# Designing an antibody Fv against a fungal cytochrome b5 heme-binding domain

The target is a fungal cytochrome b5 heme-binding domain-containing protein: MGKTFSAAEVNKHKSAESAWTIVDGGVYDVTEFLEDHPGGKKILLNSCGKDSSDSFWKFHSKKILTKTAAKMLIGSVEGQAKL

The starting Fv, numbered sequentially along each chain: VH: EVQLQQSGAELVRPGASVKLSCTASGFSITYEFMHWVKQRPEQGLEWIGRIYPESGITRYAPKFQDKATITADTSSNTAYLQLSSLTSEDTAVYYCTRLNPPLGRAFDYWGQGTTLTVSS VL: DIQMTQTTSSLSASLGDRVTISCRASQDISNFLNWYQQKPDGTVKLLIYYTSSLQSGVPSRFSGSGSGTDYSLTISNLEQEDIATYFCQQSYSTLTTFGGGTKLEIK

Predicted starting complex, target first:
Amino acid sequence: MGKTFSAAEVNKHKSAESAWTIVDGGVYDVTEFLEDHPGGKKILLNSCGKDSSDSFWKFHSKKILTKTAAKMLIGSVEGQAKL
Amino acid sequence: EVQLQQSGAELVRPGASVKLSCTASGFSITYEFMHWVKQRPEQGLEWIGRIYPESGITRYAPKFQDKATITADTSSNTAYLQLSSLTSEDTAVYYCTRLNPPLGRAFDYWGQGTTLTVSS
Amino acid sequence: DIQMTQTTSSLSASLGDRVTISCRASQDISNFLNWYQQKPDGTVKLLIYYTSSLQSGVPSRFSGSGSGTDYSLTISNLEQEDIATYFCQQSYSTLTTFGGGTKLEIK
């Protein structure tokens, strides 16, 4: 798997069949987690295909990113260093 | 070292139920997507379903929705597959495995398999 | 459902040969194609994930390629330990499916 992805490639992954999101330059594949998201499938899916950093940090602690989301990190967005 | 240790071979009669187990060592199953796969000699590999133990939420392939029940016990680090109303079509090897999203959503570790024989 | 087809069910080759195993998906799976090796004793391990990424501990003589609906696994410089059945799997859909397998024998 490539470690960097273009924004255009991430934008292809915004459906229940395949869902990716960007948080602080990291690309997360949340497809398998959609049904298990405590805030609901629809809420998470609406954040996919794009940078959801602002929305993510409004509702989640750093503990969520390091504990749960880290297991879904597949790489970083192209043209910007992973934060 | 990561291992998935499955329960031993089962010989059961049609109409019965059986519960197969898969105990993990080297990692906690709590935040892992634990899956089950069926293999018949003539049918190849078929995905049965999965559980995310932290949420307890399961998903099943349509073929197995009325056949299989997947559960997990995080205190014993064990996932279970229960098969009901057994028929000869359930004779197969059953694997537990872990889905790893960063690895292309591939199954990165597999148990050794449990042979189930359904015979009169 | 996404059907995965491995048209070659068995393949025989000599030590040192290069072989290619094909896998076709019934629709575009966006490179979510993984390869597994099942040894004769039933042991299964991941070889290649996301079309071309080599799993840790897998020899570099294994490689994968493809896109869209057509994918392949190549094994160069065949060794005795490569006697196994090779399965492709699409992981694009959460309803994941496998190819029928290709059994490799060394003659």
């Amino acid at each position: 798997m490539g470690k960097t992805f273009s924004a255009a490639e991430v934008n292809k992954h915004k459906s229940a069949e395949s869902a990716w999101t960007i948080v602080d330059g990291g690309v997360y594949d949340v497809t398998e987690f959609l049904e298990d998201h405590p805030g609901g499938k629809k809420i998470l899916l609406n954040s996919c295909g794009k940078d959801s950093s602002d929305s993510f940090w409004k509702f989640h602690s750093k503990k969520i990113l390091t504990k749960t989301a880290a297991k879904m990190l597949i790489g970083s967005v192209e043209g910007q260093a992973k934060l | 070292e990561v291992q998935l240790q499955q329960s031993g071979a089962e010989l059961v009669r049609p109409g019965a139920s059986v519960k197969l187990s898969c105990t993990a060592s080297g990692f906690s199953i709590t935040y892992e997507f634990m899956h089950w796969v069926k293999q018949r000699p003539e049918q190849g590999l078929e995905w049965i379903g999965r559980i995310y133990p932290e949420s307890g939420i399961t998903r099943y392939a349509p073929k197995f929705q009325d056949k299989a029940t997947i559960t997990a016990d995080t205190s014993s680090n064990t996932a279970y597959l229960q098969l009901s109303s057994l028929t000869s079509e359930d004779t197969a090897v059953y694997y537990c495995t872990r889905l790893n999203p960063p690895l292309g959503r591939a199954f990165d570790y597999w148990g050794q398999g449990t042979t189930l024989t359904v015979s009169s | 459902d996404i059907q995965m087809t491995q048209t070659t069910s068995s393949l025989s080759a000599s030590l040192g040969d290069r072989v290619t195993i094909s896998c076709r998906a019934s629709q575009d799976i966006s490179n979510f194609l993984n390869w597994y090796q099942q040894k004769p004793d039933g042991t299964v391990k991941l070889l290649i994930y996301y079309t071309s990424s080599l799993q840790s501990g897998v020899p570099s003589r294994f490689s994968g390629s493809g896109s869209g609906t057509d994918y392949s696994l190549t094994i160069s410089n065949l060794e005795q330990e490569d006697i196994a059945t090779y399965f492709c799997q699409q992981s694009y859909s959460t309803l994941t499916t496998f190819g029928g397998g290709t059994k490799l024998e060394i003659k």

All structures and outcomes here are computed predictions, not laboratory measurements.

## The light-chain rim and heavy-chain center

The first trial changes light-chain Tyr50, which has no steady target contact, to Phe. Predicted stability is essentially unchanged, so the starting design remains the baseline. Phe50 only grazes target Lys3, suggesting that the hydroxyl contributes little.

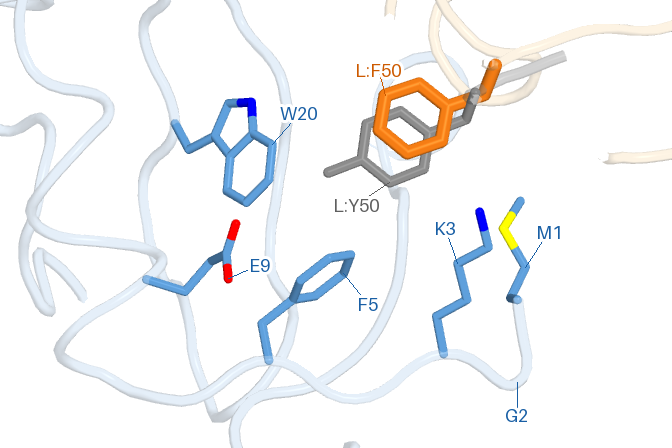
Light-chain Tyr50 to Phe near target Lys3 and Trp20, with the old side chain gray, the new one orange and target residues blue. The close-ups each come from a single predicted structure, whose polar contacts are dashed; the text counts only contacts that most of the models share.

Next come heavy-chain Tyr52 to Trp and Leu99 to Tyr. Tyr52 rests against target Phe33 and Asp36, and Leu99 against target Glu32. The pair is predicted to destabilize the complex greatly. No reliable binding mode emerges, and either larger side chain could be crowding the interface.

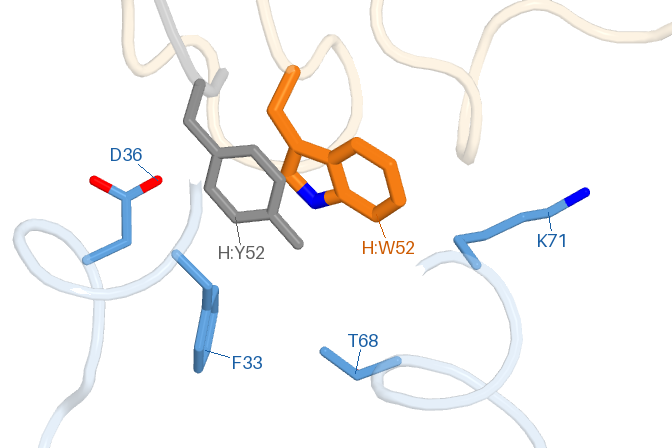
Heavy-chain Tyr52 to Trp beside target Phe33 and Asp36.

Heavy-chain Leu99 to Phe alters the contact with target Glu32 alone. The predicted loss is large, and the Fv cannot be placed confidently. An aromatic ring may not fit here, which could also explain the previous trial.

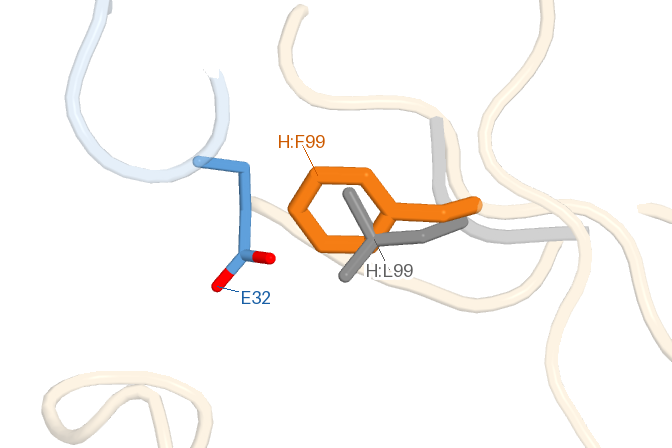
Heavy-chain Leu99 to Phe beside target Glu32.

Heavy-chain Arg105 to Lys replaces a residue that forms a salt bridge with target Asp29 and hydrogen bonds with target Ser18 and Thr31. A large predicted loss follows, with no dependable structure. Lysine keeps the charge, so arginine's reach and flat, branched hydrogen-bonding group probably matter.

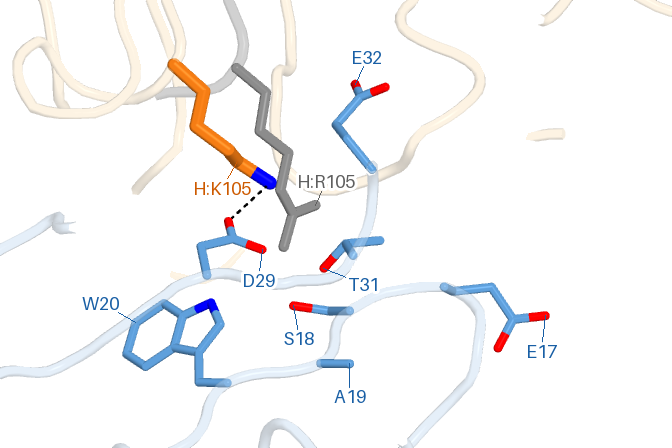
Heavy-chain Arg105 to Lys near target Ser18, Asp29 and Thr31.

Light-chain Phe32, which brushes target His13, Ser18, Trp20 and Asp29, becomes Leu. Predicted stability holds level, and the baseline stays. Leu32 makes no lasting contact, so the ring seems dispensable. Elsewhere, heavy-chain His35, Arg50 and Arg59 gain polar contacts with target Glu32, while Arg105 loses its bond to target Ser18.

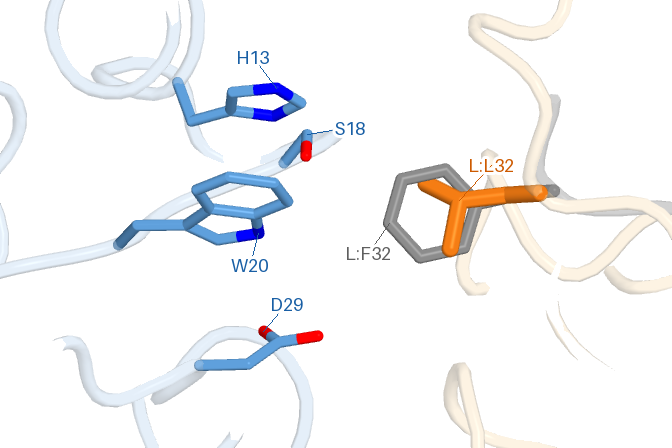
Light-chain Phe32 to Leu near target His13, Ser18, Trp20 and Asp29.

The same sites change together in heavy-chain Arg105 to Thr and light-chain Phe32 to Tyr. This is predicted to destabilize the complex severely, and the binding mode becomes uncertain. Losing the salt bridge to target Asp29 is a plausible cause, though the tyrosine's effect cannot be separated.

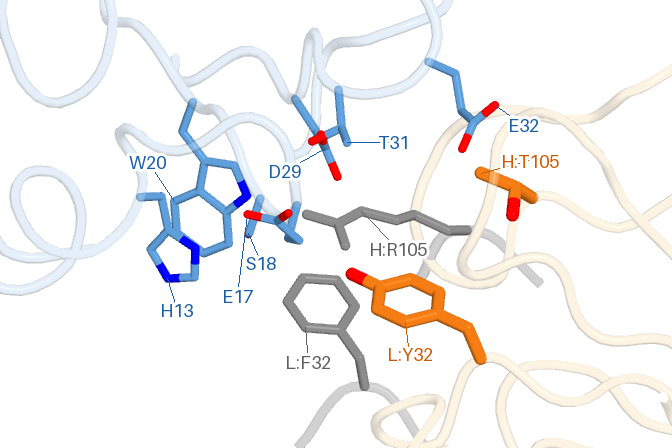
Heavy-chain Arg105 to Thr and light-chain Phe32 to Tyr near target Ser18, Trp20 and Asp29.

## Heavy-chain loops along the target's helices

Heavy-chain Arg50 to Asp is paired with Arg59 to Ala. Arg50 forms a salt bridge with target Asp36 and a hydrogen bond to the backbone of target Glu32, while Arg59 lies against target Glu35. The result is a large predicted loss, without a trustworthy model. Removing positive charges and adding a negative one probably suits this acidic helix poorly.

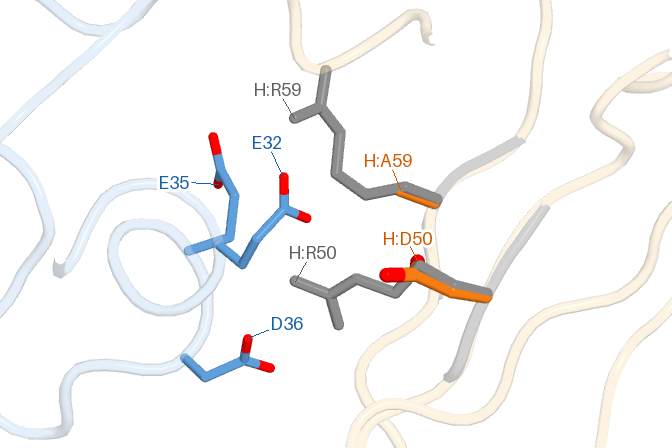
Heavy-chain Arg50 to Asp and Arg59 to Ala, overlaid on the earlier pose, near target Glu32, Glu35 and Asp36.

Heavy-chain Glu32 to Ile and Pro101 to Met replace a salt bridge to target Lys71 and a contact with target Met72, respectively. Together they are predicted to destabilize the complex. The Fv's placement is uncertain; the missing charge pair may be responsible, but neither substitution is tested alone.

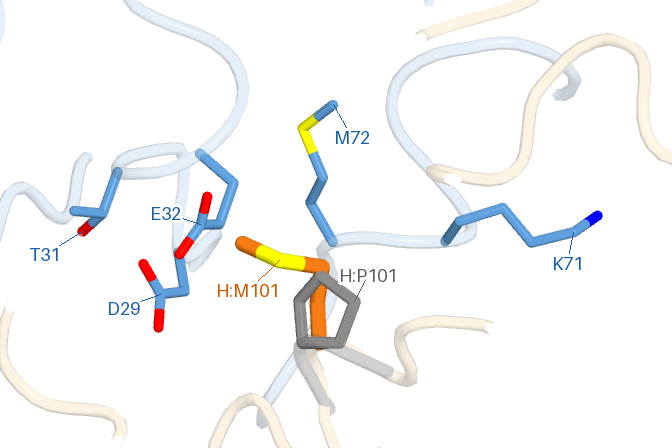
Heavy-chain Pro101 to Met near target Lys71 and Met72.

Heavy-chain Pro102, nestled against target Lys71, Met72 and Leu73, changes to Val. There is no appreciable predicted gain or loss, and Pro stays. Val102 keeps only the Met72 contact, suggesting that another small nonpolar residue is enough.

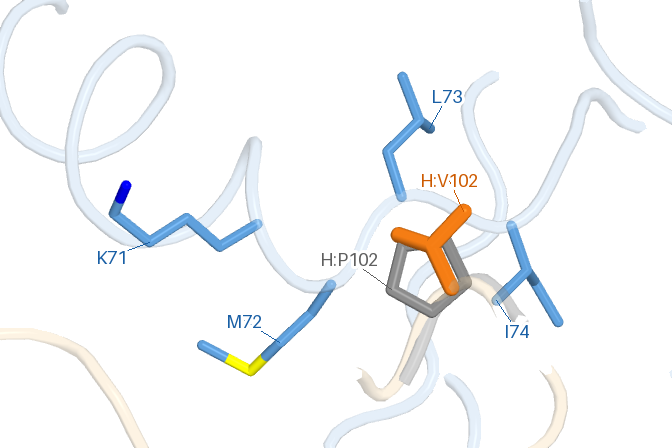
Heavy-chain Pro102 to Val beside target Lys71, Met72 and Leu73.

Heavy-chain Tyr31 to Leu changes a residue lying against target Lys71. The substitution is predicted to stabilize the complex greatly and enters the baseline. Leu31 touches both Lys67 and Lys71 on the target. Lysine has a long hydrocarbon stem beneath its charge, and leucine may fit these stems better than a rigid ring does.

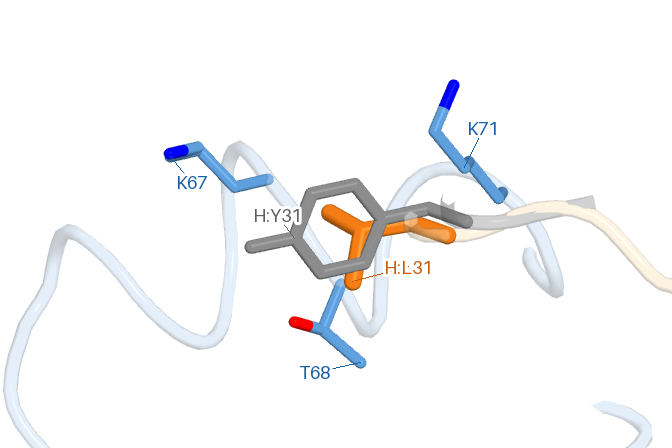
Heavy-chain Tyr31 to Leu near target Lys67, Thr68 and Lys71.

Heavy-chain Glu32 to Val comes with Ile57 to Val, altering the salt bridge to target Lys71 and a contact with target Asp36. The predicted loss is large, leaving no credible binding mode. Both variants lacking heavy-chain Glu32 fare poorly, hinting that its charge matters, although each carries another substitution.

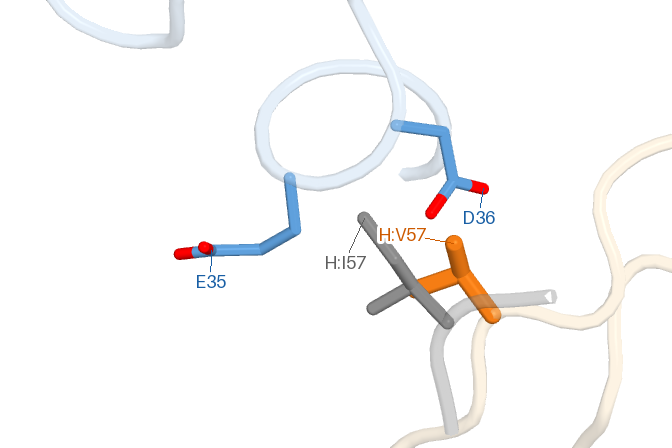
Heavy-chain Ile57 to Val near target Glu35 and Asp36.

## Around target Glu35 and Asp36

Heavy-chain Ile57, resting on target Asp36, now becomes Arg. This is predicted to destabilize the complex. Arg57 still touches Asp36 and adds a hydrogen bond to the backbone of target Glu35, but forms no salt bridge. These contacts do not explain the loss.

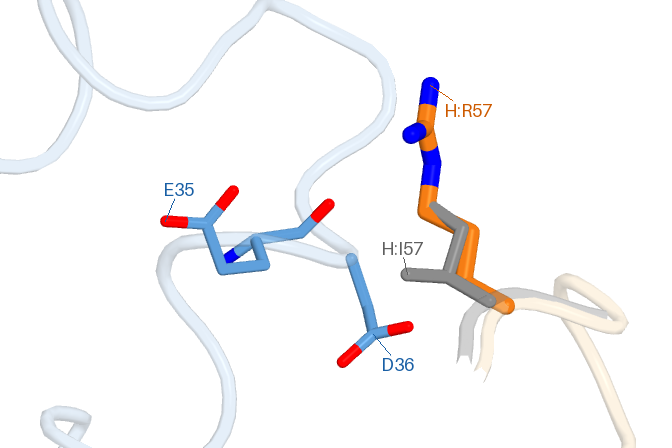
Heavy-chain Ile57 to Arg beside target Glu35 and Asp36.

Light-chain Tyr50 to Gln joins light-chain Thr94 to Arg. In the baseline, Tyr50 grazes target Lys3, and Thr94 skims target Thr31 and Glu32. The pair brings a predicted gain, and both are carried forward. Gln50 has no steady contact, whereas Arg94 lies against Thr31 and forms a salt bridge with target Glu35, despite the nearby positive charge of target Lys41. That bridge is a plausible contributor, but neither substitution is isolated. Heavy-chain His35 and Arg50 also gain polar contacts with target Glu32, and Ile57 shifts toward target Glu35.

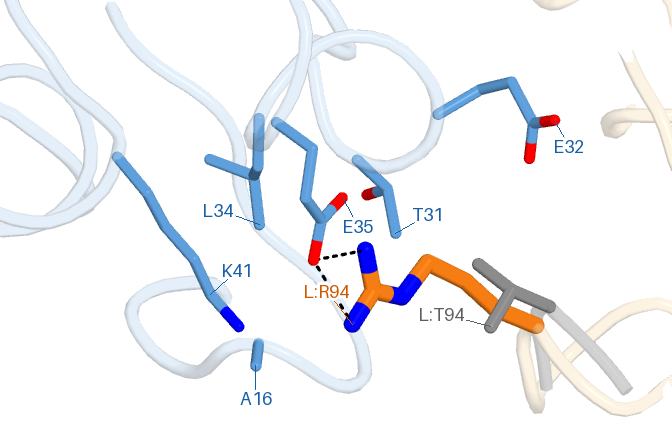
Light-chain Thr94 to Arg near target Thr31, Glu35 and Lys41.

Heavy-chain Ile57 to Gly removes the side chain now touching target Glu35. A predicted loss results. Gly57 makes only faint contact with target Asp36, and a new hydrogen bond between light-chain Ser93 and target Glu17 does not compensate. Taken with the Arg variant, this suggests a preference for isoleucine's compact nonpolar bulk.

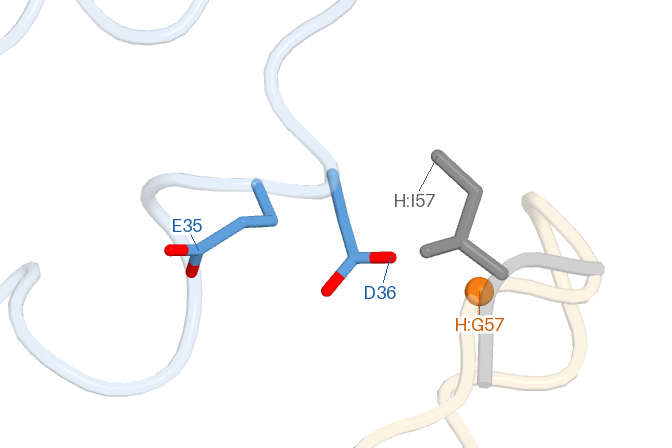
Heavy-chain Ile57 to Gly near target Glu35 and Asp36.

Heavy-chain Arg59, now in a salt bridge with target Glu32, changes to Leu. The complex is predicted to be destabilized. Leu59 settles against target Glu35, while heavy-chain His35 and Arg50 lose their hydrogen bond and salt bridge, respectively, to target Glu32. Arg59 appears to support a wider polar network.

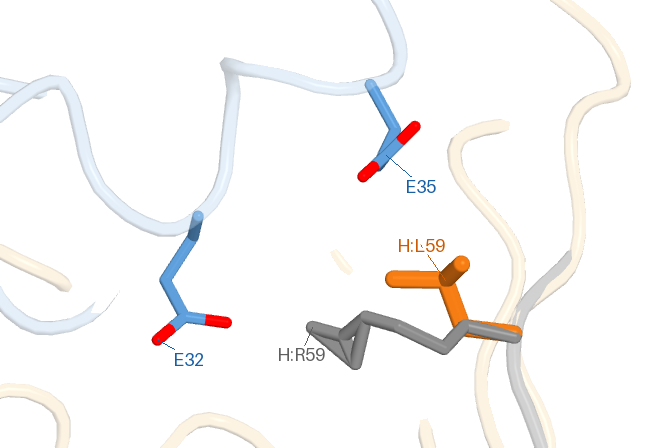
Heavy-chain Arg59 to Leu near target Glu32 and Glu35.

## Heavy-chain CDR3 and its neighbors

Heavy-chain Arg105 to Ala trims away the side chain that engages target Ser18, Asp29 and Thr31. The predicted loss is large, with no reliable structure. Alongside the Lys and Thr variants, this points to a specific need for arginine.

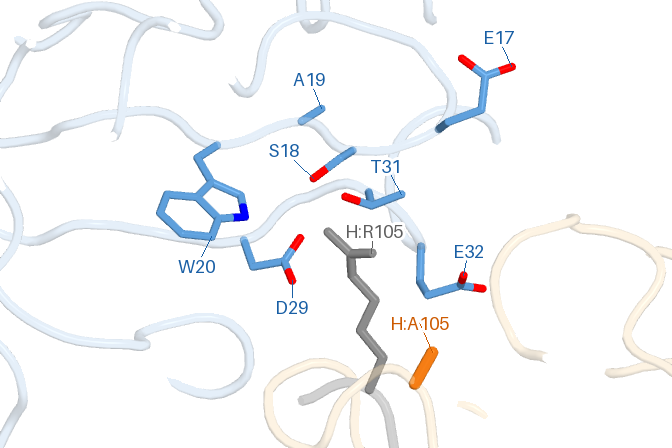
Heavy-chain Arg105 to Ala near target Ser18, Asp29 and Thr31.

Heavy-chain Arg50 and Pro102 both become Trp. Arg50 pairs with target Glu32 and Asp36, and Pro102 touches target Lys71 and Met72. The combination is predicted to destabilize the complex severely, and the binding mode is unresolved. Lost salt bridges, added bulk or both could be the cause.

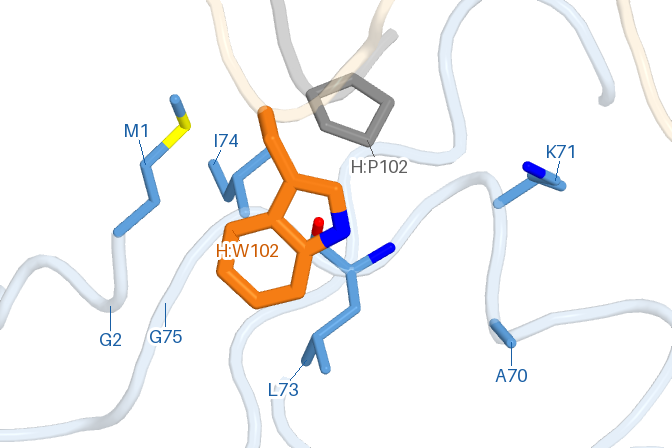
Heavy-chain Pro102 to Trp near target Lys71, Leu73 and Ile74.

Heavy-chain Pro101 to Ile replaces a residue in contact with target Met72. It yields a predicted gain and joins the baseline. Ile101 keeps that contact and also reaches target Asp29, perhaps filling the space between them better. The gain comes even though heavy-chain His35 and Arg105 lose hydrogen bonds to target Glu32 and Ser18, respectively, and Pro102 parts from Met72.

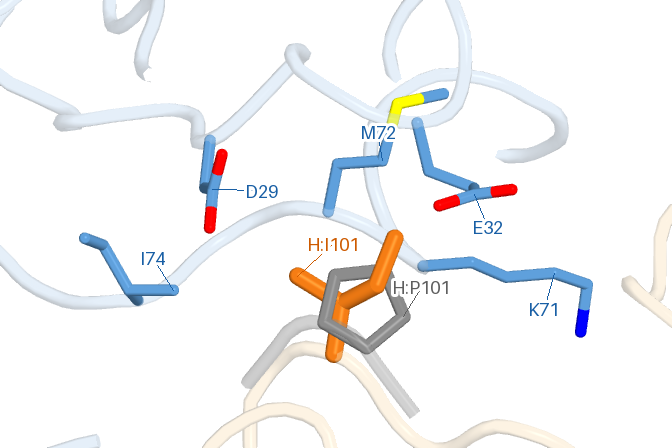
Heavy-chain Pro101 to Ile between target Asp29 and Met72.

## What this target wants from a binder

The best design carries heavy-chain Tyr31 to Leu and Pro101 to Ile, plus light-chain Tyr50 to Gln and Thr94 to Arg, for a large predicted gain over the start: VH: EVQLQQSGAELVRPGASVKLSCTASGFSITLEFMHWVKQRPEQGLEWIGRIYPESGITRYAPKFQDKATITADTSSNTAYLQLSSLTSEDTAVYYCTRLNIPLGRAFDYWGQGTTLTVSS VL: DIQMTQTTSSLSASLGDRVTISCRASQDISNFLNWYQQKPDGTVKLLIYQTSSLQSGVPSRFSGSGSGTDYSLTISNLEQEDIATYFCQQSYSRLTTFGGGTKLEIK

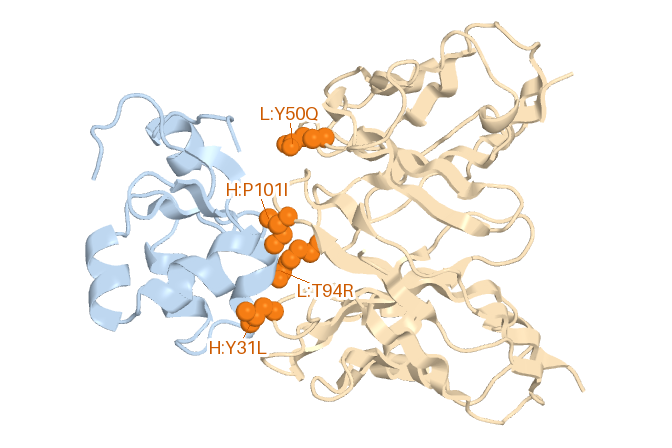
The final complex, with the target pale blue, the binder pale orange and the changed side chains as orange spheres.

The predictions favor arginines facing the target's acidic residues: heavy-chain Arg105 at Asp29, Arg59 at Glu32, and Arg50 at Glu32 and Asp36. Light-chain Arg94 at target Glu35 and heavy-chain Glu32 at target Lys71 extend this charge matching, although they, like Arg50, were only changed in pairs.

Around these salt bridges, the predictions favor branched aliphatic side chains on the heavy chain: Leu31 against target Lys67 and Lys71, Ile101 between target Asp29 and Met72, Leu99 at target Glu32, and Ile57 beside the acidic helix. Heavy-chain Phe33, Tyr52 and Ser55 also line that helix, but their individual contributions are untested. Light-chain positions 32 and 50 look tolerant, and heavy-chain 102 accepts Pro or Val.

The predictions argue against aromatic rings at heavy-chain 99, Arg or Gly at 57, and giving up the arginines at 59 or 105, where even the charge-preserving swap of Arg105 to Lys brings a large predicted loss.